Biochemist: How does a small helical protein grip a surface where greasy aromatic rings and methionines lie among acids and amides? That is the problem posed by this site on an Ltp family lipoprotein from Micrococcales.

The target sequence, possibly a single domain, is QAEREAAEQAEREAAEEAAAAEAAAREAAEVGTVSQQNAKRSAESYLQFMAFSRQGLIDQLEFEGFSHDDATWAVDRVTVDWNEQAAKSAESYLEFMAFSRSGLIDQLLYEGFTREQAEYGVDQTGL

Our 64-residue binder starts as MRELIKKYLLSQVDKSFNDEYAKVKFKPFLPEFLADAGEEKWQWVLEAETKEEKVKRIEEVFAQ

Here is the predicted structure of the unmutated complex.
Amino acid sequence: QAEREAAEQAEREAAEEAAAAEAAAREAAEVGTVSQQNAKRSAESYLQFMAFSRQGLIDQLEFEGFSHDDATWAVDRVTVDWNEQAAKSAESYLEFMAFSRSGLIDQLLYEGFTREQAEYGVDQTGL
Amino acid sequence: MRELIKKYLLSQVDKSFNDEYAKVKFKPFLPEFLADAGEEKWQWVLEAETKEEKVKRIEEVFAQ
């Protein structure tokens, strides 16, 4: 009886330690590493001054030397409307260049916008 | 800001960097860039005929 009770207590304590470790890991993942936090700050700086697609911003952070995982983590945590980004990009192109509707959509697809985002953005220009 | 501008310009060299697209993409930075490097250095960068030379010239402008 004593050996059974000791074994059951040991199993319960191991389960509690595993649960505590899992909870601590979830909290650490929510905060992010220093590299991830820096990637997010860089993404926010870019968005302050120019329009990006989601993939374009990830690519830009990777060009800076952030890993794919850190760049993705950061970009998915910034507050941004990707449709609005597509509209801003489309308007910038038309300020300096002439495009057909299909040509401007193709340019936004090249930048990494989804087709839906590109079509939305070009619609906002009146094309 | 200066380092952000450099990294963005370098990232665009491989993606169809030319005068008209550069103006669109650099528009938010262009006044600050001209205040530091001047229009003469900007034109010098654009005159590069190869991607490798453009990279070299961008690096030189931002090394100051």

Structural biologist: The structures here are modeled, so every effect on binding is a prediction and not a measurement.

Biochemist: The first step edits the binder with F17R, E20D and P28I. Loop residue F17 has no steady partner, while in the second helix E20 touches target M97 and P28 target F49. Does binding get worse or better?

Structural biologist: Better, most likely, so this becomes the parent sequence. R17 forms a salt bridge with target D106, hydrogen-bonds to Q107 and lies against Y110. D20 only grazes target M97, and I28 meets target S92. The new loop contacts may help, as may removing a helical proline, but the edits share the credit.

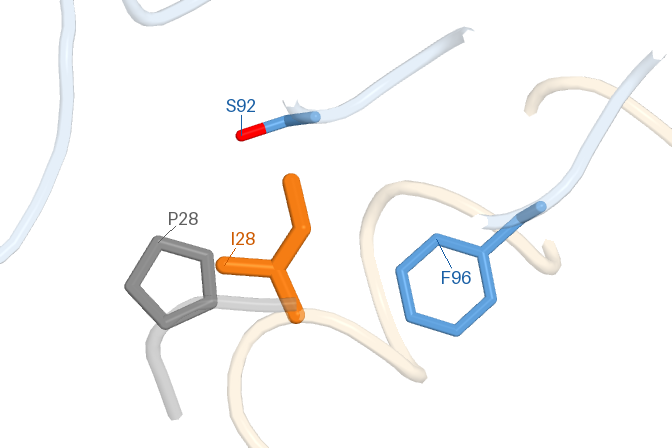
P28I near target S92 and F96, old binder laid onto the new pose, with the old side chain gray, the new orange and target residues blue. Each close-up shows one of several predicted models, with close polar atoms joined by dashes; some don't hold up in repeat predictions, and the text doesn't count them.

Biochemist: Next come L10I, R17P, D20E and F29Y. On the target, L10 touches F63, R17 holds D106, Q107 and Y110, D20 grazes M97, and F29 meets F49 and M50. Is the binder likely to be stickier?

Structural biologist: No, likely unchanged, and the parent stays. P17 keeps only target Y110 and Y29 only M50, while I10 and E20 retain their partners. Gains and losses may cancel.

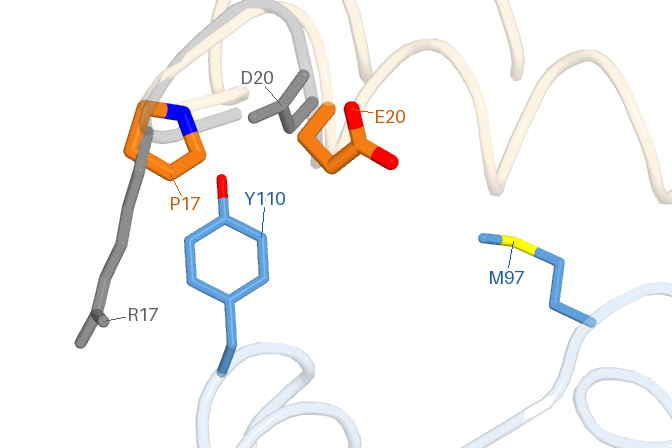
R17P and D20E with target M97 and Y110, old binder laid onto the new pose.

Biochemist: Y8, in the first helix, rests on target M50 and F52, and loop residue S16 brushes target Y110. Should Y8L with S16A bind worse than the parent?

Structural biologist: No, it should bind better, and we keep both. L8 nestles among target Y46, F49, F52 and Q60, while A16 still only brushes Y110. Leucine may fit this aromatic cluster more snugly than tyrosine, though it isn't tested alone.

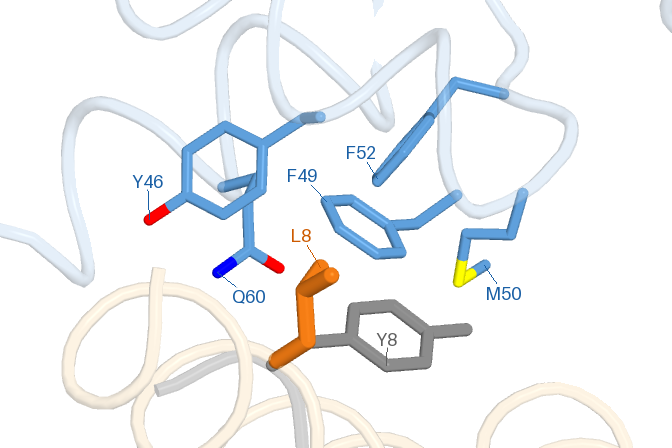
Y8L among target Y46, F49, M50, F52 and Q60.

Biochemist: L10 leans on target F63. Would you expect L10I alone to help engagement?

Structural biologist: Yes, it should help, and it joins the parent. I10 keeps that partner, while binder L8 gains target M50 and binder Q12 hydrogen-bonds to target Q60. The branching may reseat the helix, a benefit perhaps masked in the earlier combination.

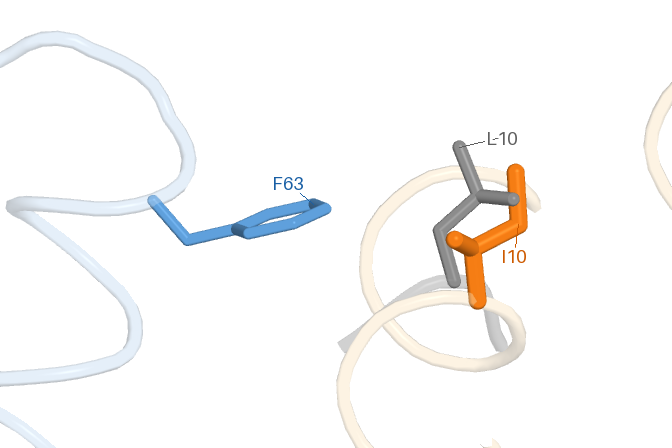
L10I beside target F63.

Biochemist: A16 skims target Y110. How is binding affected by A16V?

Structural biologist: Negatively, in the prediction, so alanine stays. V16 has no steady contact. So faint a loss explains little; perhaps the loop prefers a small residue.

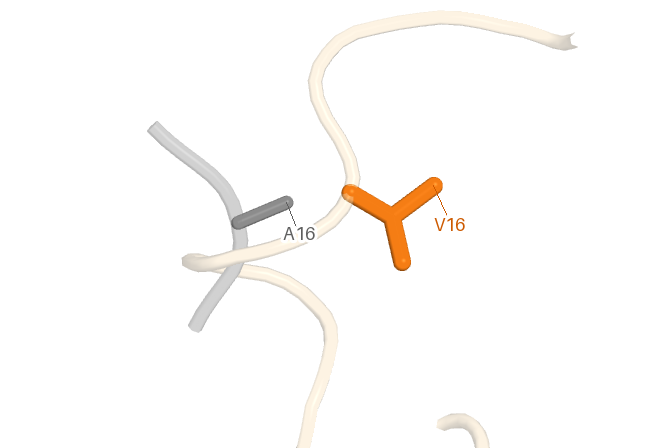
A16V, with no target residue close enough to draw.

Biochemist: In the second helix, Y21 contacts target Y93, M97, F99 and Q107, and K25 pairs with target E111. Is Y21I with K25R worse than the parent?

Structural biologist: Yes, predicted worse, and it is dropped. I21 loses target F99, while R25 keeps the salt bridge and hydrogen-bonds to target Y93. Binder R17 also loses some contacts, so the cause is hard to place.

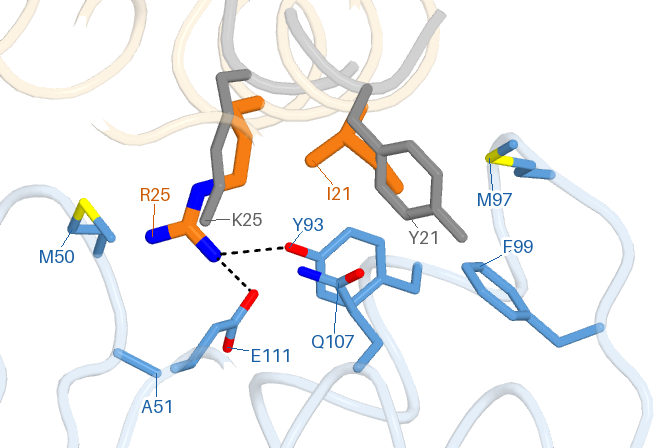
Y21I and K25R near target Y93, M97, F99, Q107 and E111.

Biochemist: With those same starting contacts, do Y21M and K25H make binding worse or better?

Structural biologist: Worse, most likely, so the parent stands. M21 also misses target F99, and H25 hydrogen-bonds to target Y93 but gives up E111. In both steps, the added bond seems insufficient to offset the other changes.

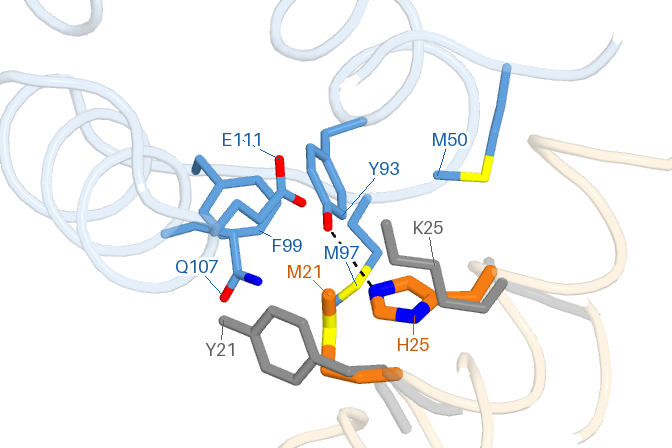
Y21M and K25H near target Y93, M97, F99, Q107 and E111.

Biochemist: R17 now hydrogen-bonds to target Q107 and the D106 backbone, and rests on Y110. Is R17L likely to be stickier?

Structural biologist: No, likely far less sticky, so arginine stays. L17 makes no steady contact. Leucine cannot supply those hydrogen bonds, and unlike the earlier proline it loses target Y110 too, which probably leaves the loop unanchored.

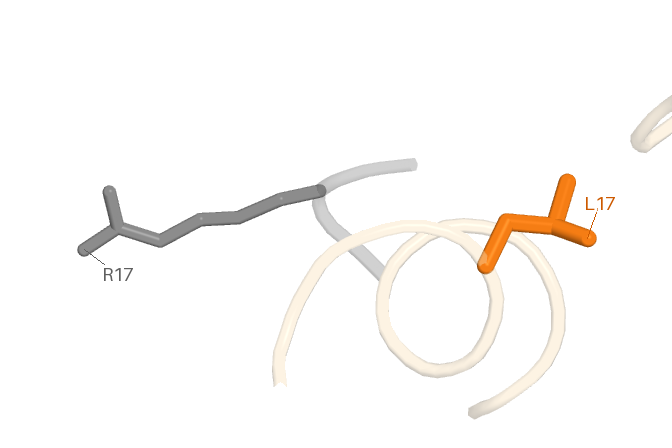
R17L, old binder laid onto the new pose, with no target residue close enough to draw.

Biochemist: Q12 touches target M50 and bonds to Q60, and R17 has the contacts just described. Should Q12P with R17Q bind worse?

Structural biologist: Yes, it should bind far worse, and we discard it. Its placement is too uncertain to read contacts. Proline may disrupt the first helix, and glutamine lacks arginine's reach.

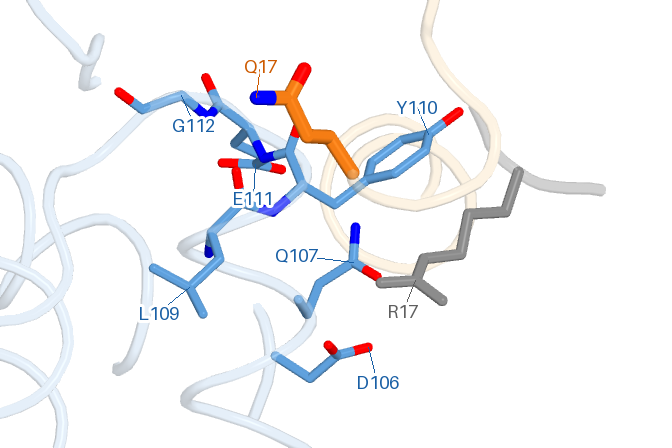
R17Q near target D106, Q107 and Y110, with the variant laid onto the earlier design's pose.

Biochemist: In the first helix, K7 touches target E64, and D14 has no steady partner. Would K7N with D14E help?

Structural biologist: Yes, it should, and both enter the parent. N7 meets target F63, which E14 just grazes. These modest contacts don't clearly explain the gain.

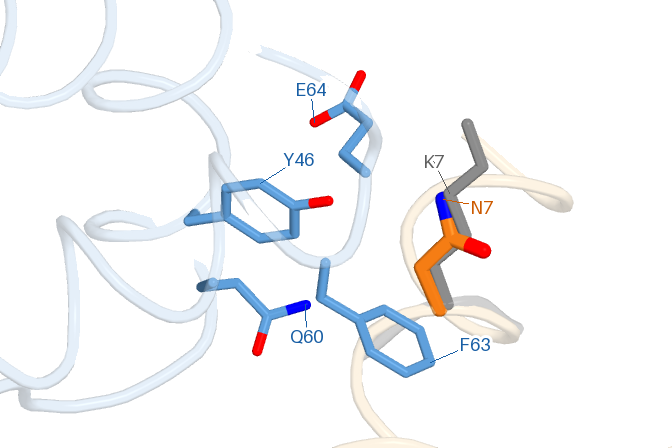
K7N near target Y46, Q60, F63 and E64.

Biochemist: In the second helix, K27 lies against target F96 and E32 against target F49. What do K27L and E32G do to binding?

Structural biologist: They are predicted to weaken it, so neither is kept. L27 still touches target F96, and G32 has no steady partner. Losing the F49 contact might matter, but the pair obscures the cause.

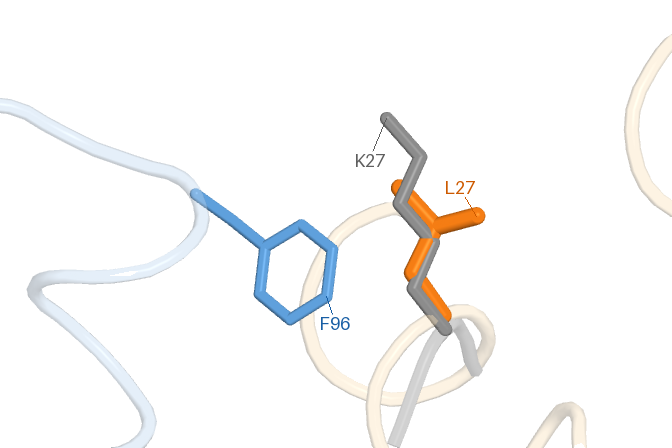
K27L beside target F96.

Biochemist: P31, in the same helix, makes no steady contact. Is P31K worse than the parent?

Structural biologist: No, they're predicted to be comparable, and the parent stays. K31 forms a salt bridge with target E95 and touches F96, but binder L8 and R17 shed some contacts, possibly offsetting that.

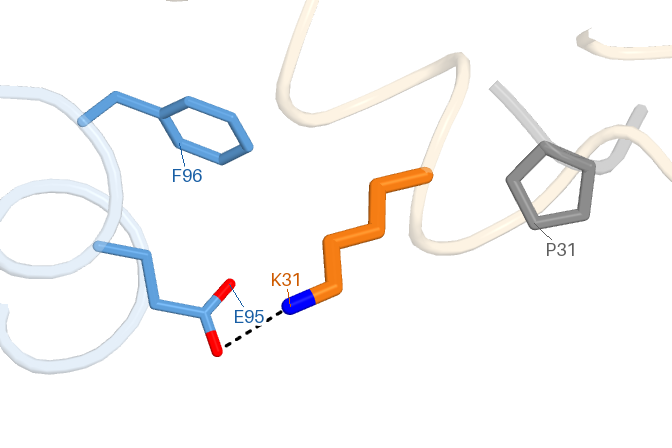
P31K with target E95 and F96, old binder laid onto the new pose.

Biochemist: L8 sits among target Y46, F49, M50, F52 and Q60, while F29 skims F49 and M50. Worse or better with L8A and F29L?

Structural biologist: Worse, most likely, so we drop them. L29 settles against target F49 and M50, but A8 reaches only Y46. Alanine probably leaves the cluster underfilled.

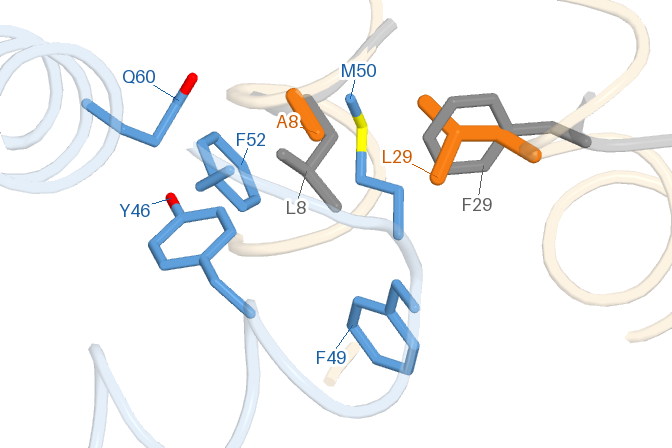
L8A and F29L with target Y46, F49, M50, F52 and Q60.

Biochemist: I5 rests on target F49, and R17 holds target D106, Q107 and Y110. Are I5E and R17M likely to add stickiness?

Structural biologist: No, they likely reduce it, and the parent stands. E5 still touches target F49, while M17 retains only Y110. Both the charge beside a ring and the lost hydrogen bonds could contribute.

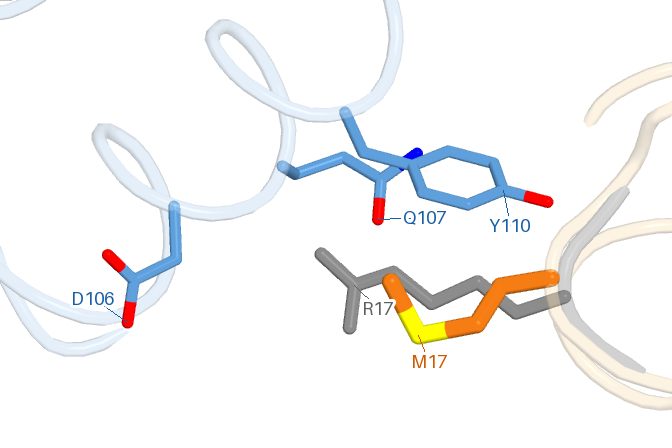
R17M near target D106, Q107 and Y110.

Biochemist: P31 still has no partner, and E32 touches target F49. Should P31K with E32G bind worse?

Structural biologist: No, it should bind better, and this is the new parent. K31 pairs with target E95, G32 makes no steady contact, and binder I28 gains target S92, Y93 and F96. Since P31K alone changes little, glycine helps in this setting, perhaps by letting the helix adjust.

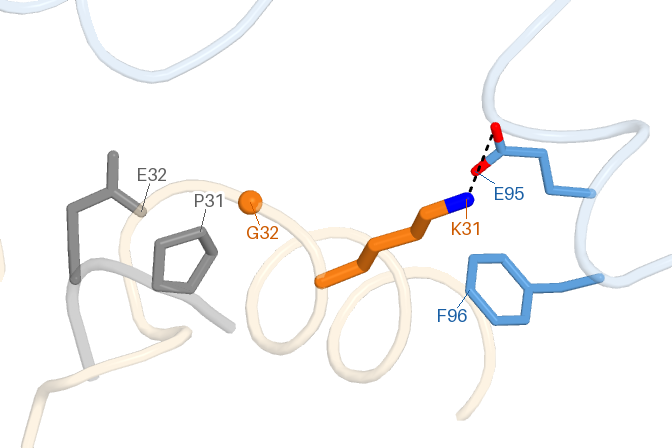
P31K and E32G with target E95 and F96, old binder laid onto the new pose.

Biochemist: Now S11G, Y21I, K27L and F29I. On the target, S11 bonds to Q60 and touches F63, Y21 meets Y93, M97, F99 and Q107, K27 meets F96, and F29 meets M50. Would these help?

Structural biologist: Yes, they should, and all carry forward. G11 barely reaches its partners, I21 loses target F99, and L27 and I29 keep theirs. Binder N7 gains a backbone hydrogen bond with target Q60, and binder K15 a salt bridge with target D59. Glycine may let the helix approach closer. Y21I and K27L each appear in earlier setbacks, so context seems important.

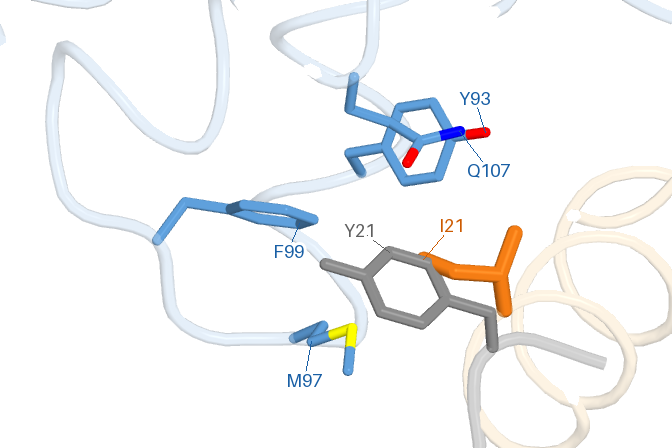
Y21I near target Y93, M97, F99 and Q107.

Biochemist: K25 touches target Y93 and pairs with E111. How does K25M affect binding?

Structural biologist: It isn't really expected to, so lysine stays. M25 lies against target M50 and Y93, suggesting nonpolar contact can replace that salt bridge.

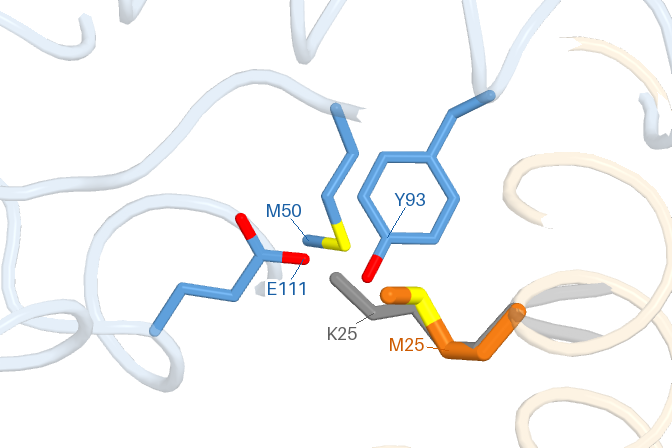
K25M with target M50, Y93 and E111.

Biochemist: On the target, L4 touches S45, Y46 and F49, L27 touches F96, and I28 touches S92 and F96. Is the variant with L4I, L27Y and I28Q worse?

Structural biologist: Yes, predicted far worse, and it is dropped. I4 loses target S45, Y27 keeps F96, and Q28 retains only S92. A polar amide may suit this aromatic patch poorly, though any of the edits could be responsible.

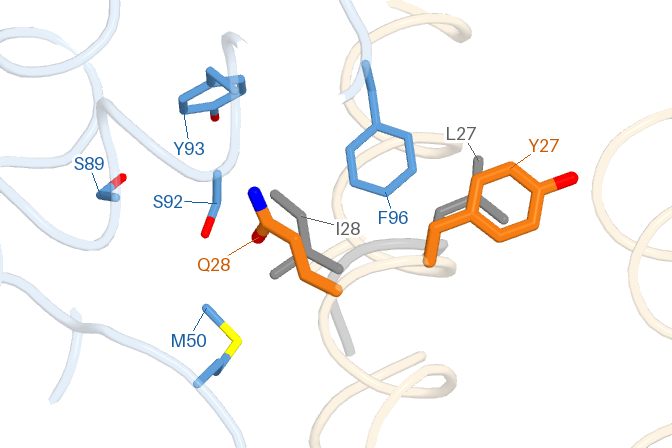
I28Q and L27Y near target S92, Y93 and F96.

Biochemist: I5 rests on target F49. Worse or better with I5W?

Structural biologist: Worse, most likely, so isoleucine stays. W5 makes no steady contact, perhaps because its broad ring cannot fit there.

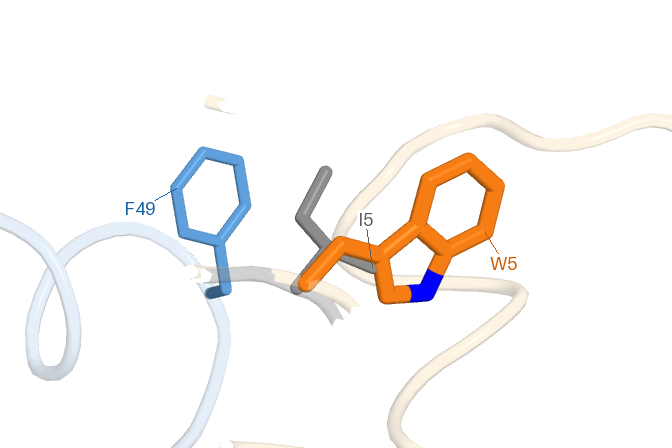
I5W beside target F49.

Biochemist: Which design comes out best, and what does this target want?

Structural biologist: The best is the parent made by adding S11G, Y21I, K27L and F29I, predicted to bind far better than the start, with a confidently modeled interface.

Its sequence is MRELIKNLLIGQVEKARNDDIAKVKFLIILKGFLADAGEEKWQWVLEAETKEEKVKRIEEVFAQ

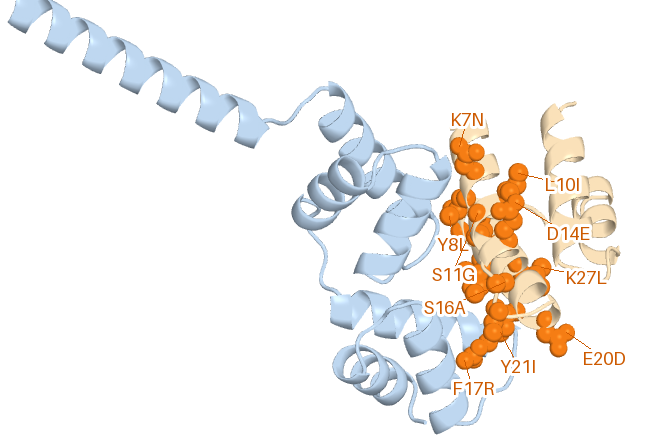
The final complex, target pale blue and binder pale orange, with side chains that differ from the start as orange spheres.

Structural biologist: The predictions favor medium-sized aliphatic side chains against the target's rings and methionines. Binder L4, I5, L8 and I29 cover the patch around target Y46, F49 and M50, and binder I10 meets target F63. Binder I21, V24, L27 and I28 cover the patch around target Y93, F96 and M97.

Among polar contacts, the clearest preference is arginine at binder position 17, against target Q107 and Y110. Binder Q12 bonds to target Q60, and binder K15, K25 and K31 pair with target D59, E111 and E95, though a salt bridge alone need not improve predicted binding. Glycines at binder positions 11 and 32 are favored in combination with other edits.

The predictions argue against leucine at binder position 17, valine at 16 and tryptophan at 5. Less certainly, since these come with other edits, they discourage alanine at 8, proline at 12 and glutamine at 28.